# Shaping a minibinder against an InsH N-terminal domain

A tryptophan stands out in this binding site, a broad aromatic side chain on a surface that mixes leucines with charged residues. It belongs to our target, a transposase InsH N-terminal domain-containing protein from Candidatus Kuenenbacteria.

Target sequence: MQHPTDKTSKMLLTTEAELFDKLIDKNDPFRKLEKIIDFDELSEPLRECYSDIGSDGIDVAKGFKALLVQFWEDYSDREMEKALRYNIAIRWFAGFSLTEDTPDHSYFGKLRRRIGPSKLADIFNRVNAILKQYGLFGID

Starting binder, 91 residues: GTRAALVREPRYAEGRGILDFLDELLPEADEDDAILSIDPSDPEFRAEVRERVVEWLAANGFDPDDEELVDLLTEYLLAVMEERKRRRRAA

The predicted pose of the binder on its target:
């Protein structure tokens, strides 16, 4: 017999997916990125080097995607905090649920230090190379 | 082609995020029994939440006449409240 919590969690996940479909334009740039880049594959080296629980108990894959957004938008740590809190498309892209608490600005510096500049540069370079192949960054 | 083409029209408004809205429906005061005092199954409370959802959608640039969206968001927020109430009781 399944626990009532398991049923409720599944219902929330299904309803939330439908909400994100309604709240985020289907042509939103972050949806296009998800179709082009296998972020699970790109995050695997980080998961191998770190536990599934990153700084402040946040999955390192979520944190990594947030750092990508921060880099692409040239957000400060405080701007990135606000973007995760208020921007539904950014929240969805990074993997946070609609009503999940998101990290404060101090998280991003901690995560960058934990991953290290060399690993970050390598992964960001891989992402940028993929985007160049699809003509998404740089001169069209 | 610029970086701006990937993230256009970021949608955030100070104090109007969905977490702020949820807090407004479910005040978590320092006296913090508010979650225990509401009944998400109560038809009158559910109707109040729905009315507030219509207002929030309009204020945030979504279509408040999209009945499917209104119903989805209403049911989602009520389910989140029920789950938070259940967790508070278990703690």
């Amino acid at each position: 017999m399944q626990h009532p919590t398991d049923k409720t969690s599944k219902m929330l996940l299904t309803t939330e997916a439908e909400l994100f479909d309604k709240l985020i334009d289907k042509n939103d740039p972050f949806r296009k990125l998800e179709k082009i880049i296998d972020f699970d594959e790109l995050s695997e080296p980080l998961r191998e080097c770190y536990s599934d629980i990153g700084s402040d108990g946040i999955d390192v894959a979520k944190g990594f995607k947030a750092l990508l957004v921060q880099f692409w938008e040239d957000y400060s740590d405080r701007e990135m905090e606000k973007a995760l809190r208020y921007n539904i498309a950014i929240r969805w892209f990074a993997g946070f649920s609609l009503t999940e608490d998101t990290p404060d600005h101090s998280y991003f510096g901690k995560l960058r230090r934990r991953i290290g500049p060399s690993k970050l540069a390598d992964i960001f370079n891989r992402v940028n190379a993929i985007l160049k192949q699809y003509g998404l960054f740089g001169i069209d | 082609g610029t970086r701006a083409a990937l993230v256009r029209e970021p949608r955030y408004a100070e104090g109007r995020g969905i977490l702020d809205f949820l807090d407004e429906l479910l005040p978590e005061a320092d006296e913090d029994d508010a979650i225990l005092s509401i009944d998400p199954s109560d038809p009158e409370f559910r109707a109040e939440v729905r009315e507030r959802v219509v207002e929030w959608l309009a204020a945030n640039g979504f279509d408040p006449d999209d009945e499917e969206l209104v119903d989805l968001l209403t049911e989602y927020l009520l389910a989140v409240m029920e789950e938070r109430k259940r967790r508070r009781r278990a703690a």

Every structure and outcome here is a prediction, with no measured affinity behind it. Each design makes swaps in the binder and is compared with the reference, the best design so far.

## 1. Arg3, Pro10 and Trp56

Once Arg3→Ile, Pro10→Phe and Trp56→Met are made, the predicted interaction is undermined. Ile3, in the binder's opening loop, keeps target Trp72 and adds Leu131, but Phe10 only grazes the target and Met56 makes no lasting contact. Binder Tyr12 also leaves target Tyr86.

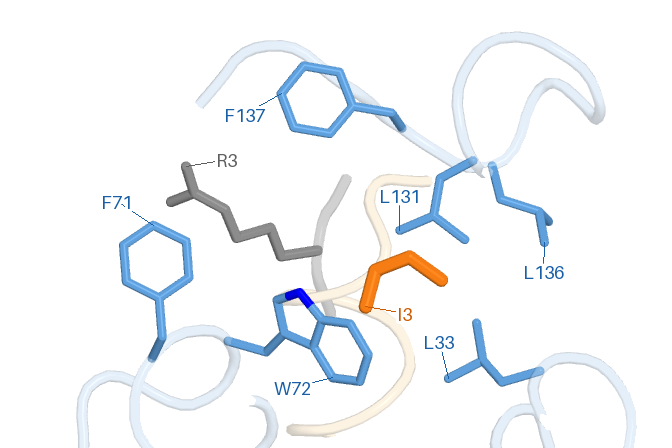
Arg3→Ile near target Trp72 and Leu131, with the old side chain gray, the new one orange and target residues blue. Dashes in these pictures mark polar contacts in a single prediction; the discussion ignores those that don't recur across predictions.

## 2. Leu19, Leu72 and Tyr76

Against the reference, Leu19→Glu with Leu72→Glu and Tyr76→Glu likely loses heavily on binding. No reliable pose emerges. In the reference, binder Leu19 rests on target Thr99 and Leu72 on Glu18 and Leu19, while Tyr76 lies among target Leu12, Thr15, Leu19 and Leu98 and hydrogen-bonds to Glu16 and Thr99. Burying carboxylates there is presumably costly.

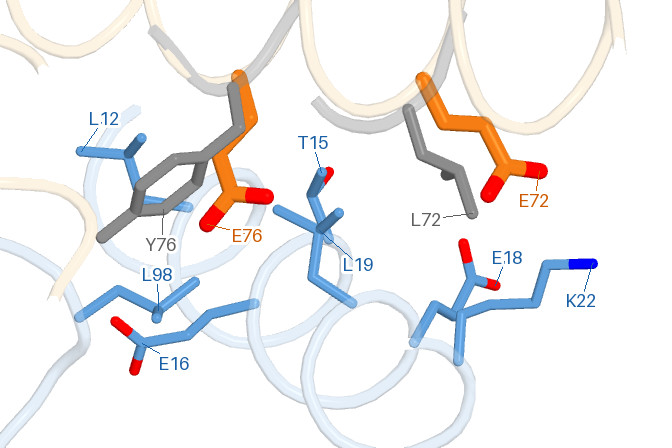
Tyr76→Glu and Leu72→Glu laid onto the reference pose, near target Leu12, Glu16, Glu18 and Leu19.

## 3. Leu72

When it comes to Leu72→Glu alone, predicted binding gets worse. This helix 4 position gives up packing on target Leu19 and puts negative charge beside target Glu18. It gains a salt bridge to target Lys22, but binder Asp66 loses its own, so the bridge seems merely traded.

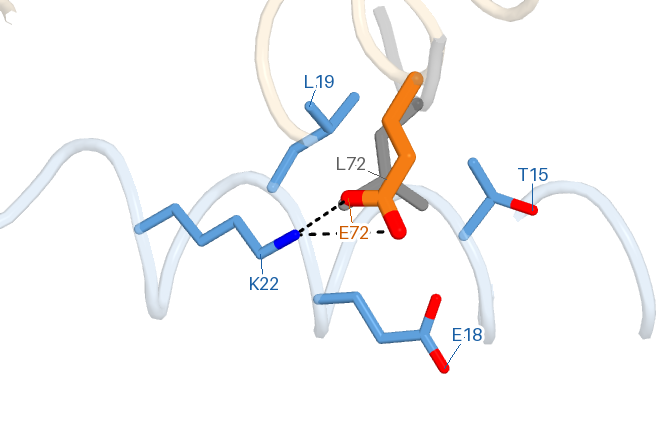
Leu72→Glu beside target Glu18, Leu19 and Lys22.

## 4. Gly17

Binding-wise, the Gly17→Ser variant is predicted to be improved. Just before helix 1, glycine only brushes target Tyr86, whereas serine packs against it, plausibly filling a small gap. Binder Leu19 gains target Asp101, although Tyr12 loses Tyr86 and Asn87. This design becomes the reference.

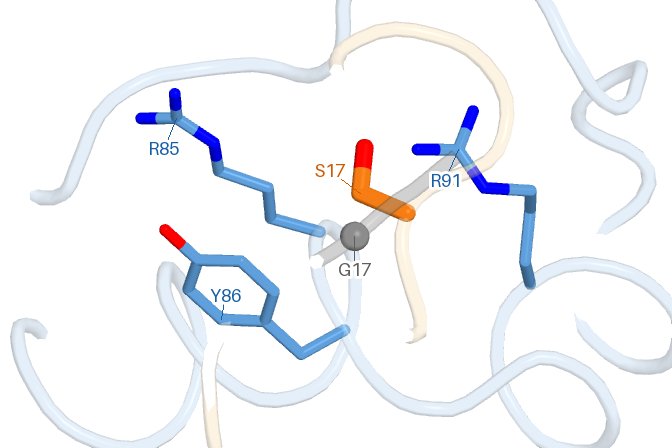
Gly17→Ser beside target Arg85, Tyr86 and Arg91.

## 5. Leu6, Glu9 and Phe62

The variant with Leu6→Tyr, Glu9→Tyr and Phe62→Met shows sharply reduced predicted binding. Tyr9 finds target Phe30 and Glu73, but Tyr6 loses the leucine's packing on Trp72 and Phe137 and its backbone hydrogen bond to Glu73. Met62 keeps target Leu23 and drops Ile88. These losses may outweigh the new aromatic contact.

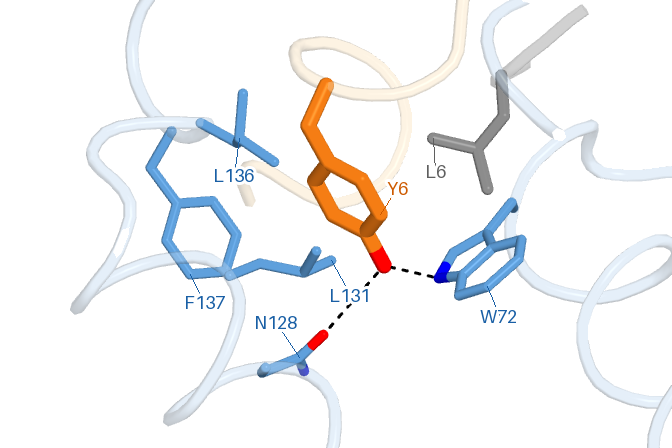
Leu6→Tyr near target Trp72 and Phe137, with the old binder laid onto the new pose.

## 6. Arg3, Glu9 and Phe62

Versus the reference, Arg3→Phe with Glu9→Ser and Phe62→Met is expected to bind worse. Phe3 settles among hydrophobic target residues Leu33, Trp72, Leu131 and Phe137, while binder Leu6 trades Trp72 for Leu136. Ser9 adds little. Met62 again misses target Ile88, making it a suspect, though it is never tested alone.

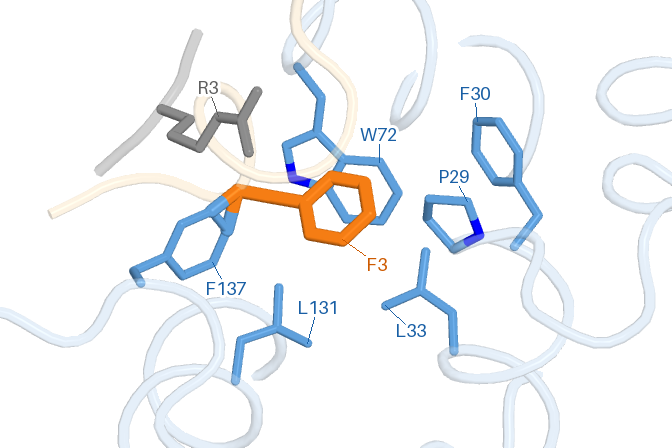
Arg3→Phe among target Leu33, Trp72, Leu131 and Phe137, with the old binder laid onto the new pose.

## 7. Arg16, Leu73 and Arg84

Once Arg16→Phe, Leu73→Val and Arg84→Ser are made, the modelled interaction is severely undermined. Phe16 gains target Leu23 and Ile88, and Val73 still meets Leu19. However, short Ser84 loses arginine's hydrogen bond to the target Thr99 backbone, and binder Tyr76 loses its bonds to Glu16 and Thr99. That polar network probably matters.

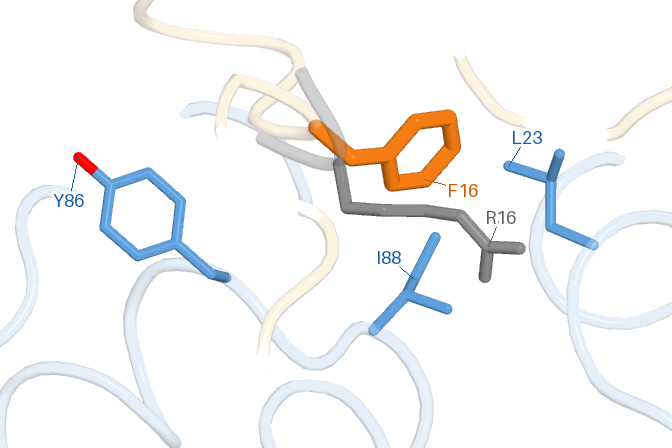
Arg16→Phe near target Leu23, Tyr86 and Ile88.

## 8. Ala4, Ala5 and Leu72

Against the reference, Ala4→Leu with Ala5→Leu and Leu72→Asp likely loses on binding. The new leucines engage target Trp72, Leu131 and the loop around Leu136, while binder Leu6 leaves Trp72. Asp72 echoes the earlier glutamate, sitting near like-charged target Glu18 and bridging to Lys22 as binder Asp66 lets go.

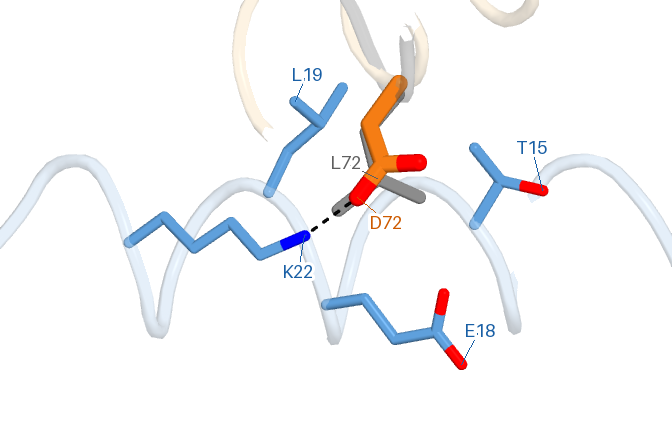
Leu72→Asp beside target Glu18, Leu19 and Lys22.

## 9. Leu73

With Leu73→Trp, predicted binding gets much worse. The tryptophan keeps target Leu19 and adds Leu98, and binder Val80 gains Thr99, so contacts alone do not explain the result. The bulky ring may strain the fit of helix 4.

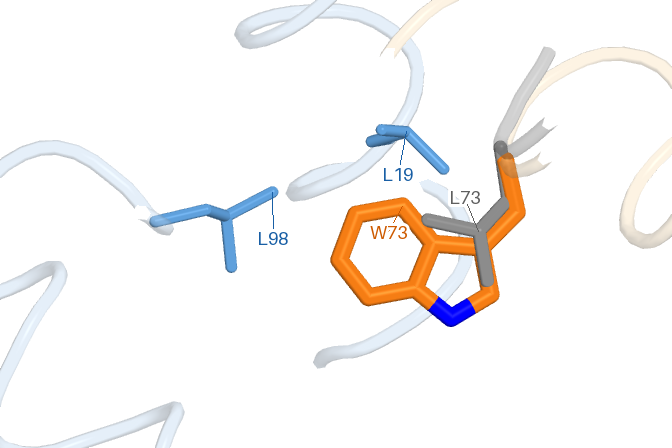
Leu73→Trp against target Leu19 and Leu98.

## 10. Arg3, Ala5 and Glu14

Binding-wise, the variant with Arg3→Ala, Ala5→Val and Glu14→Asp is predicted to be impaired. Binder positions 3 and 5 lose their light touches around target Trp72, and Asp14 skims Tyr86 and Asn87. Such marginal changes offer no clear cause.

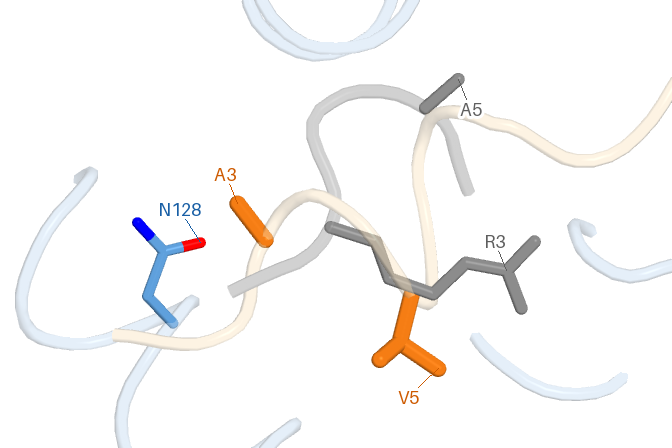
Arg3→Ala and Ala5→Val with target Asn128, the old binder laid onto the new pose.

## 11. Arg86

The Arg86→Asp variant shows essentially unchanged predicted binding. The arginine, late in helix 4, only grazes target Thr5, and aspartate holds no contact. Reversing the charge seems harmless this far out, and the reference stays.

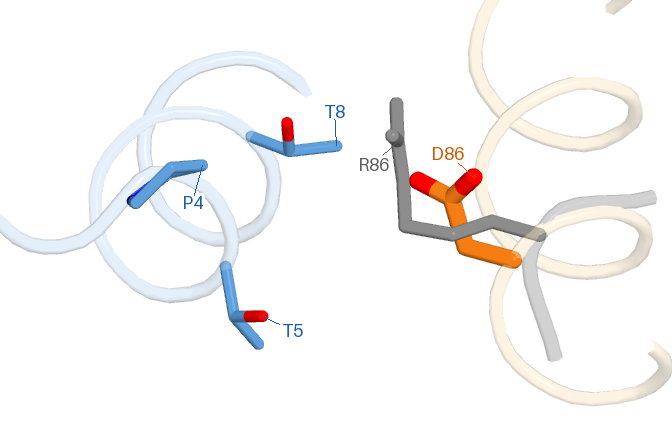
Arg86→Asp near target Pro4, Thr5 and Thr8.

## 12. Asp20, Glu68 and Glu83

Versus the reference, Asp20→Phe with Glu68→Tyr and Glu83→Asp is modelled to bind worse. Phe20 exchanges a salt bridge with target Arg85 for packing on Tyr86. Tyr68 exchanges one with Lys22 for packing and a hydrogen bond to Glu18. The pose shifts, Asp83 moves from target Leu12 to Thr8, and binder Asp66 releases Lys22. The bridges may help hold the binder in register.

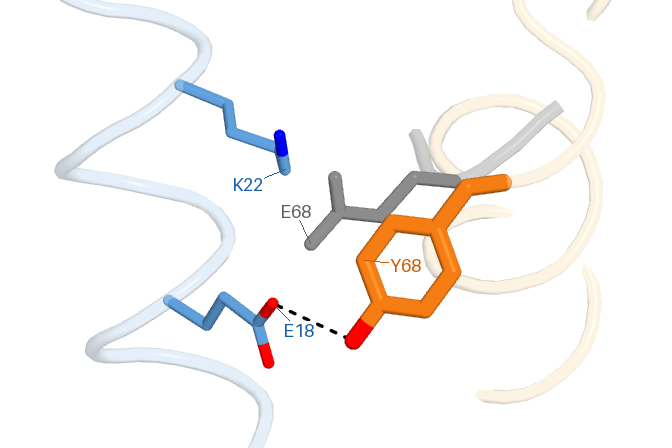
Glu68→Tyr beside target Glu18 and Lys22.

## 13. Ala4, Leu6 and Leu72

Once Ala4→Ile, Leu6→Ile and Leu72→Met are made, the computed interaction is weakened. Met72 keeps target Glu18 and Leu19 and adds Lys22, but neither isoleucine stays in contact. Losing Leu6's hold on target Trp72, Glu73 and Phe137 is a plausible cost.

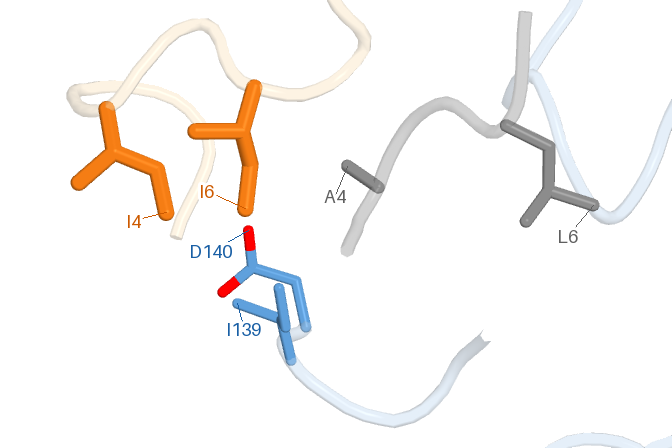
Leu6→Ile and Ala4→Ile with target Ile139 and Asp140, the old binder laid onto the new pose.

## 14. Leu6, Val7 and Phe62

Against the reference, Leu6→Lys with Val7→Lys and Phe62→Leu likely loses on binding. The lysines abandon target Phe30, Trp72 and Phe137 and the backbone hydrogen bonds to Glu73, as one might expect of charges on an aromatic patch. Smaller Leu62 scarcely reaches target Leu23 and misses Ile88.

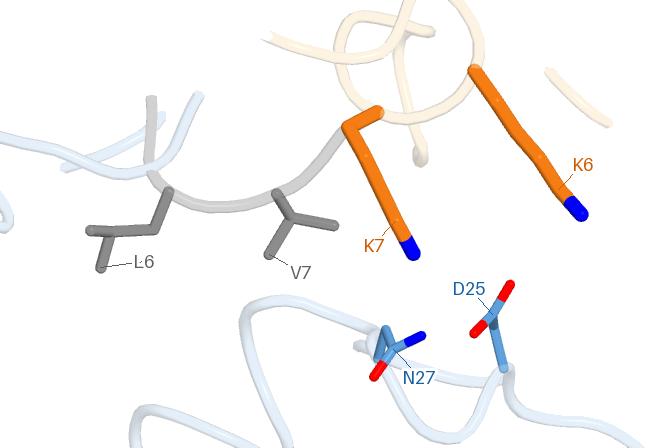
Leu6→Lys and Val7→Lys with target Asp25 and Asn27, the old binder laid onto the new pose.

## 15. Ala5, Leu72 and Glu82

When it comes to Ala5→Phe, Leu72→Ala and Glu82→Gln, predicted binding gets worse. Phe5 gains target Pro29, Leu33 and Phe137, and position 82 stays clear of the target. Ala72 keeps target Leu19 but no longer reaches Glu18, perhaps leaving the interface underfilled.

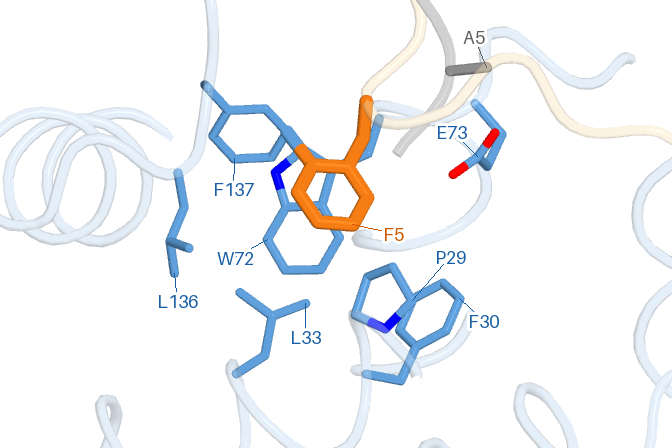
Ala5→Phe near target Pro29, Leu33 and Phe137.

## 16. Gly1, Val7 and Leu19

Binding-wise, the variant with Gly1→Ser, Val7→Ala and Leu19→Lys is predicted to be improved. Lys19, in helix 1, keeps target Thr99, adds Glu100, forms a salt bridge with Asp101 and makes a backbone hydrogen bond with Leu98. Ser1 and Ala7 touch only lightly, while binder Thr2 gains target Phe137. Lysine suits this acidic loop, though no design isolates its effect. All three swaps enter the reference.

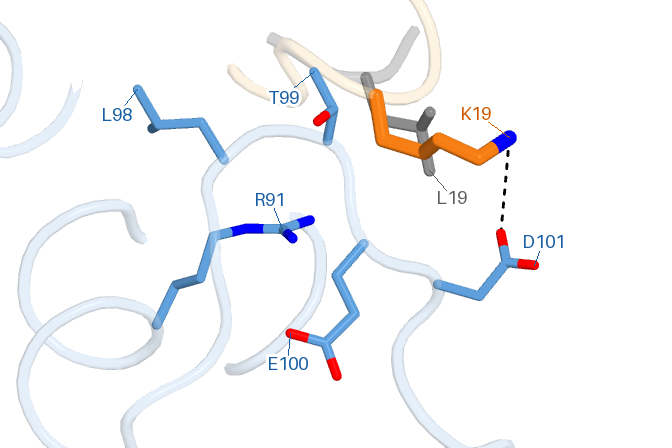
Leu19→Lys beside target Leu98, Thr99, Glu100 and Asp101.

## 17. Thr2, Ile18 and Lys19

The variant with Thr2→Leu, Ile18→Trp and Lys19→Ile shows greatly reduced predicted binding. Leu2 moves from target Phe137 to Leu131, and Trp18 adds Ile88 and a hydrogen bond to the Leu98 backbone. Ile19 leaves the acidic loop for target Arg85 and Tyr86, which may be costly. Binder Ser17, Phe62 and Asp66 also shed contacts.

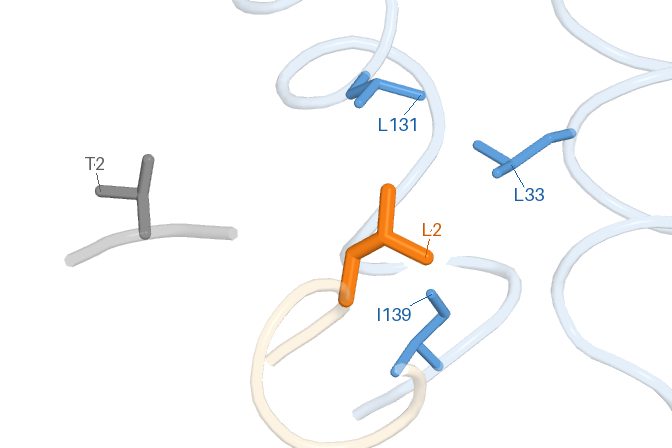
Thr2→Leu near target Leu33, Leu131 and Ile139, with the old binder laid onto the new pose.

## 18. Leu72

Versus the reference, Leu72→Val is expected to bind worse. Valine still packs on target Glu18 and Leu19, but binder Glu68 now sits near like-charged Glu18, Asp66 loses target Lys22, and Leu6 and Ser17 lose some packing. Shape seems to matter here as well as hydrophobicity.

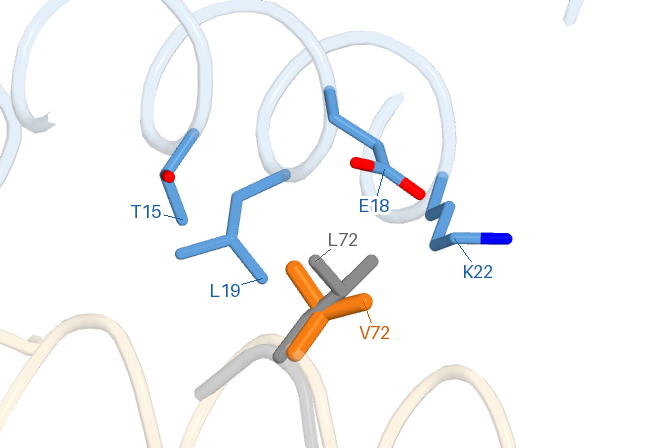
Leu72→Val beside target Glu18, Leu19 and Lys22.

## 19. Ser17

Once Ser17→Asp is made, the predicted interaction is undermined. Aspartate keeps target Tyr86 and forms salt bridges with Arg85 and Arg91. Meanwhile binder Lys19 and Arg84 lose their hydrogen bonds to the backbone of target Leu98 and Thr99, and Leu22 slips off Thr99. The new bridges may pull the binder away from that loop.

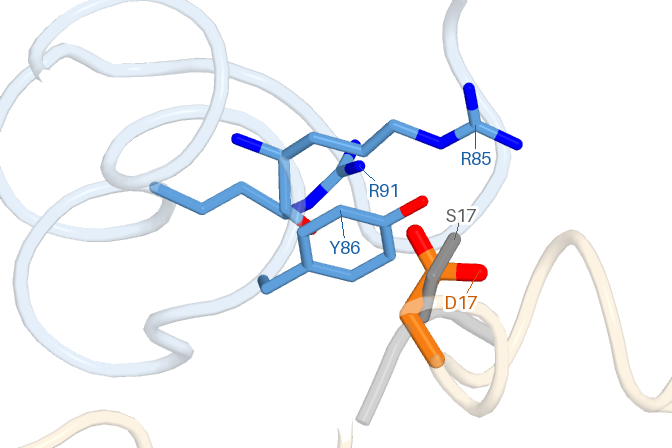
Ser17→Asp beside target Arg85, Tyr86 and Arg91.

## What this target wants

Design 16 is the best overall, carrying Gly1→Ser, Val7→Ala, Gly17→Ser and Leu19→Lys. It has a confidently modelled interface and is predicted to bind far better than the start.

Final binder: STRAALAREPRYAEGRSIKDFLDELLPEADEDDAILSIDPSDPEFRAEVRERVVEWLAANGFDPDDEELVDLLTEYLLAVMEERKRRRRAA

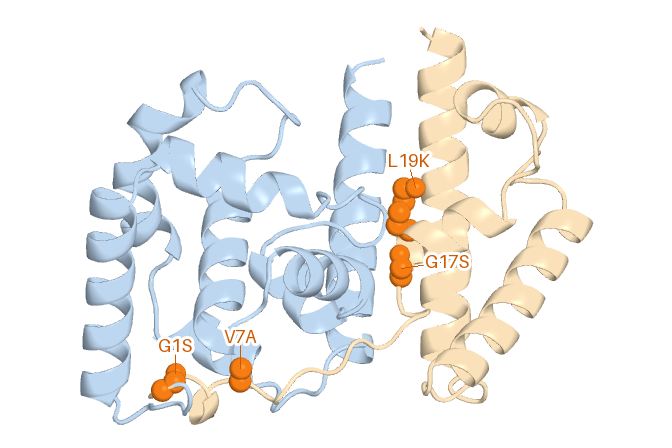
The final complex, with the target pale blue, the binder pale orange and side chains that differ from the start as orange spheres.

The predictions favor a fitted core on binder helix 4: leucines at 72 and 73 against target Leu19, and Tyr76 both packing and hydrogen-bonding to target Glu16 and Thr99. The best design also retains Phe62 on target Leu23 and Ile88, and Leu6 in the hydrophobic patch around target Leu33.

Around that core, they favor a small serine at 17 against target Tyr86. With less certainty, since these changed only alongside others, they favor Lys19 facing target Asp101, Arg84 reaching the Thr99 backbone, and acids at 20 and 68 pairing with target Arg85 and Lys22. Binder position 86 tolerates either charge.

They disfavor acid or valine at binder position 72, tryptophan at 73 and aspartate at 17. Extra hydrophobic contacts from the opening loop never rescue a design here, and a new salt bridge appears to be a poor bargain when it disturbs existing bonds.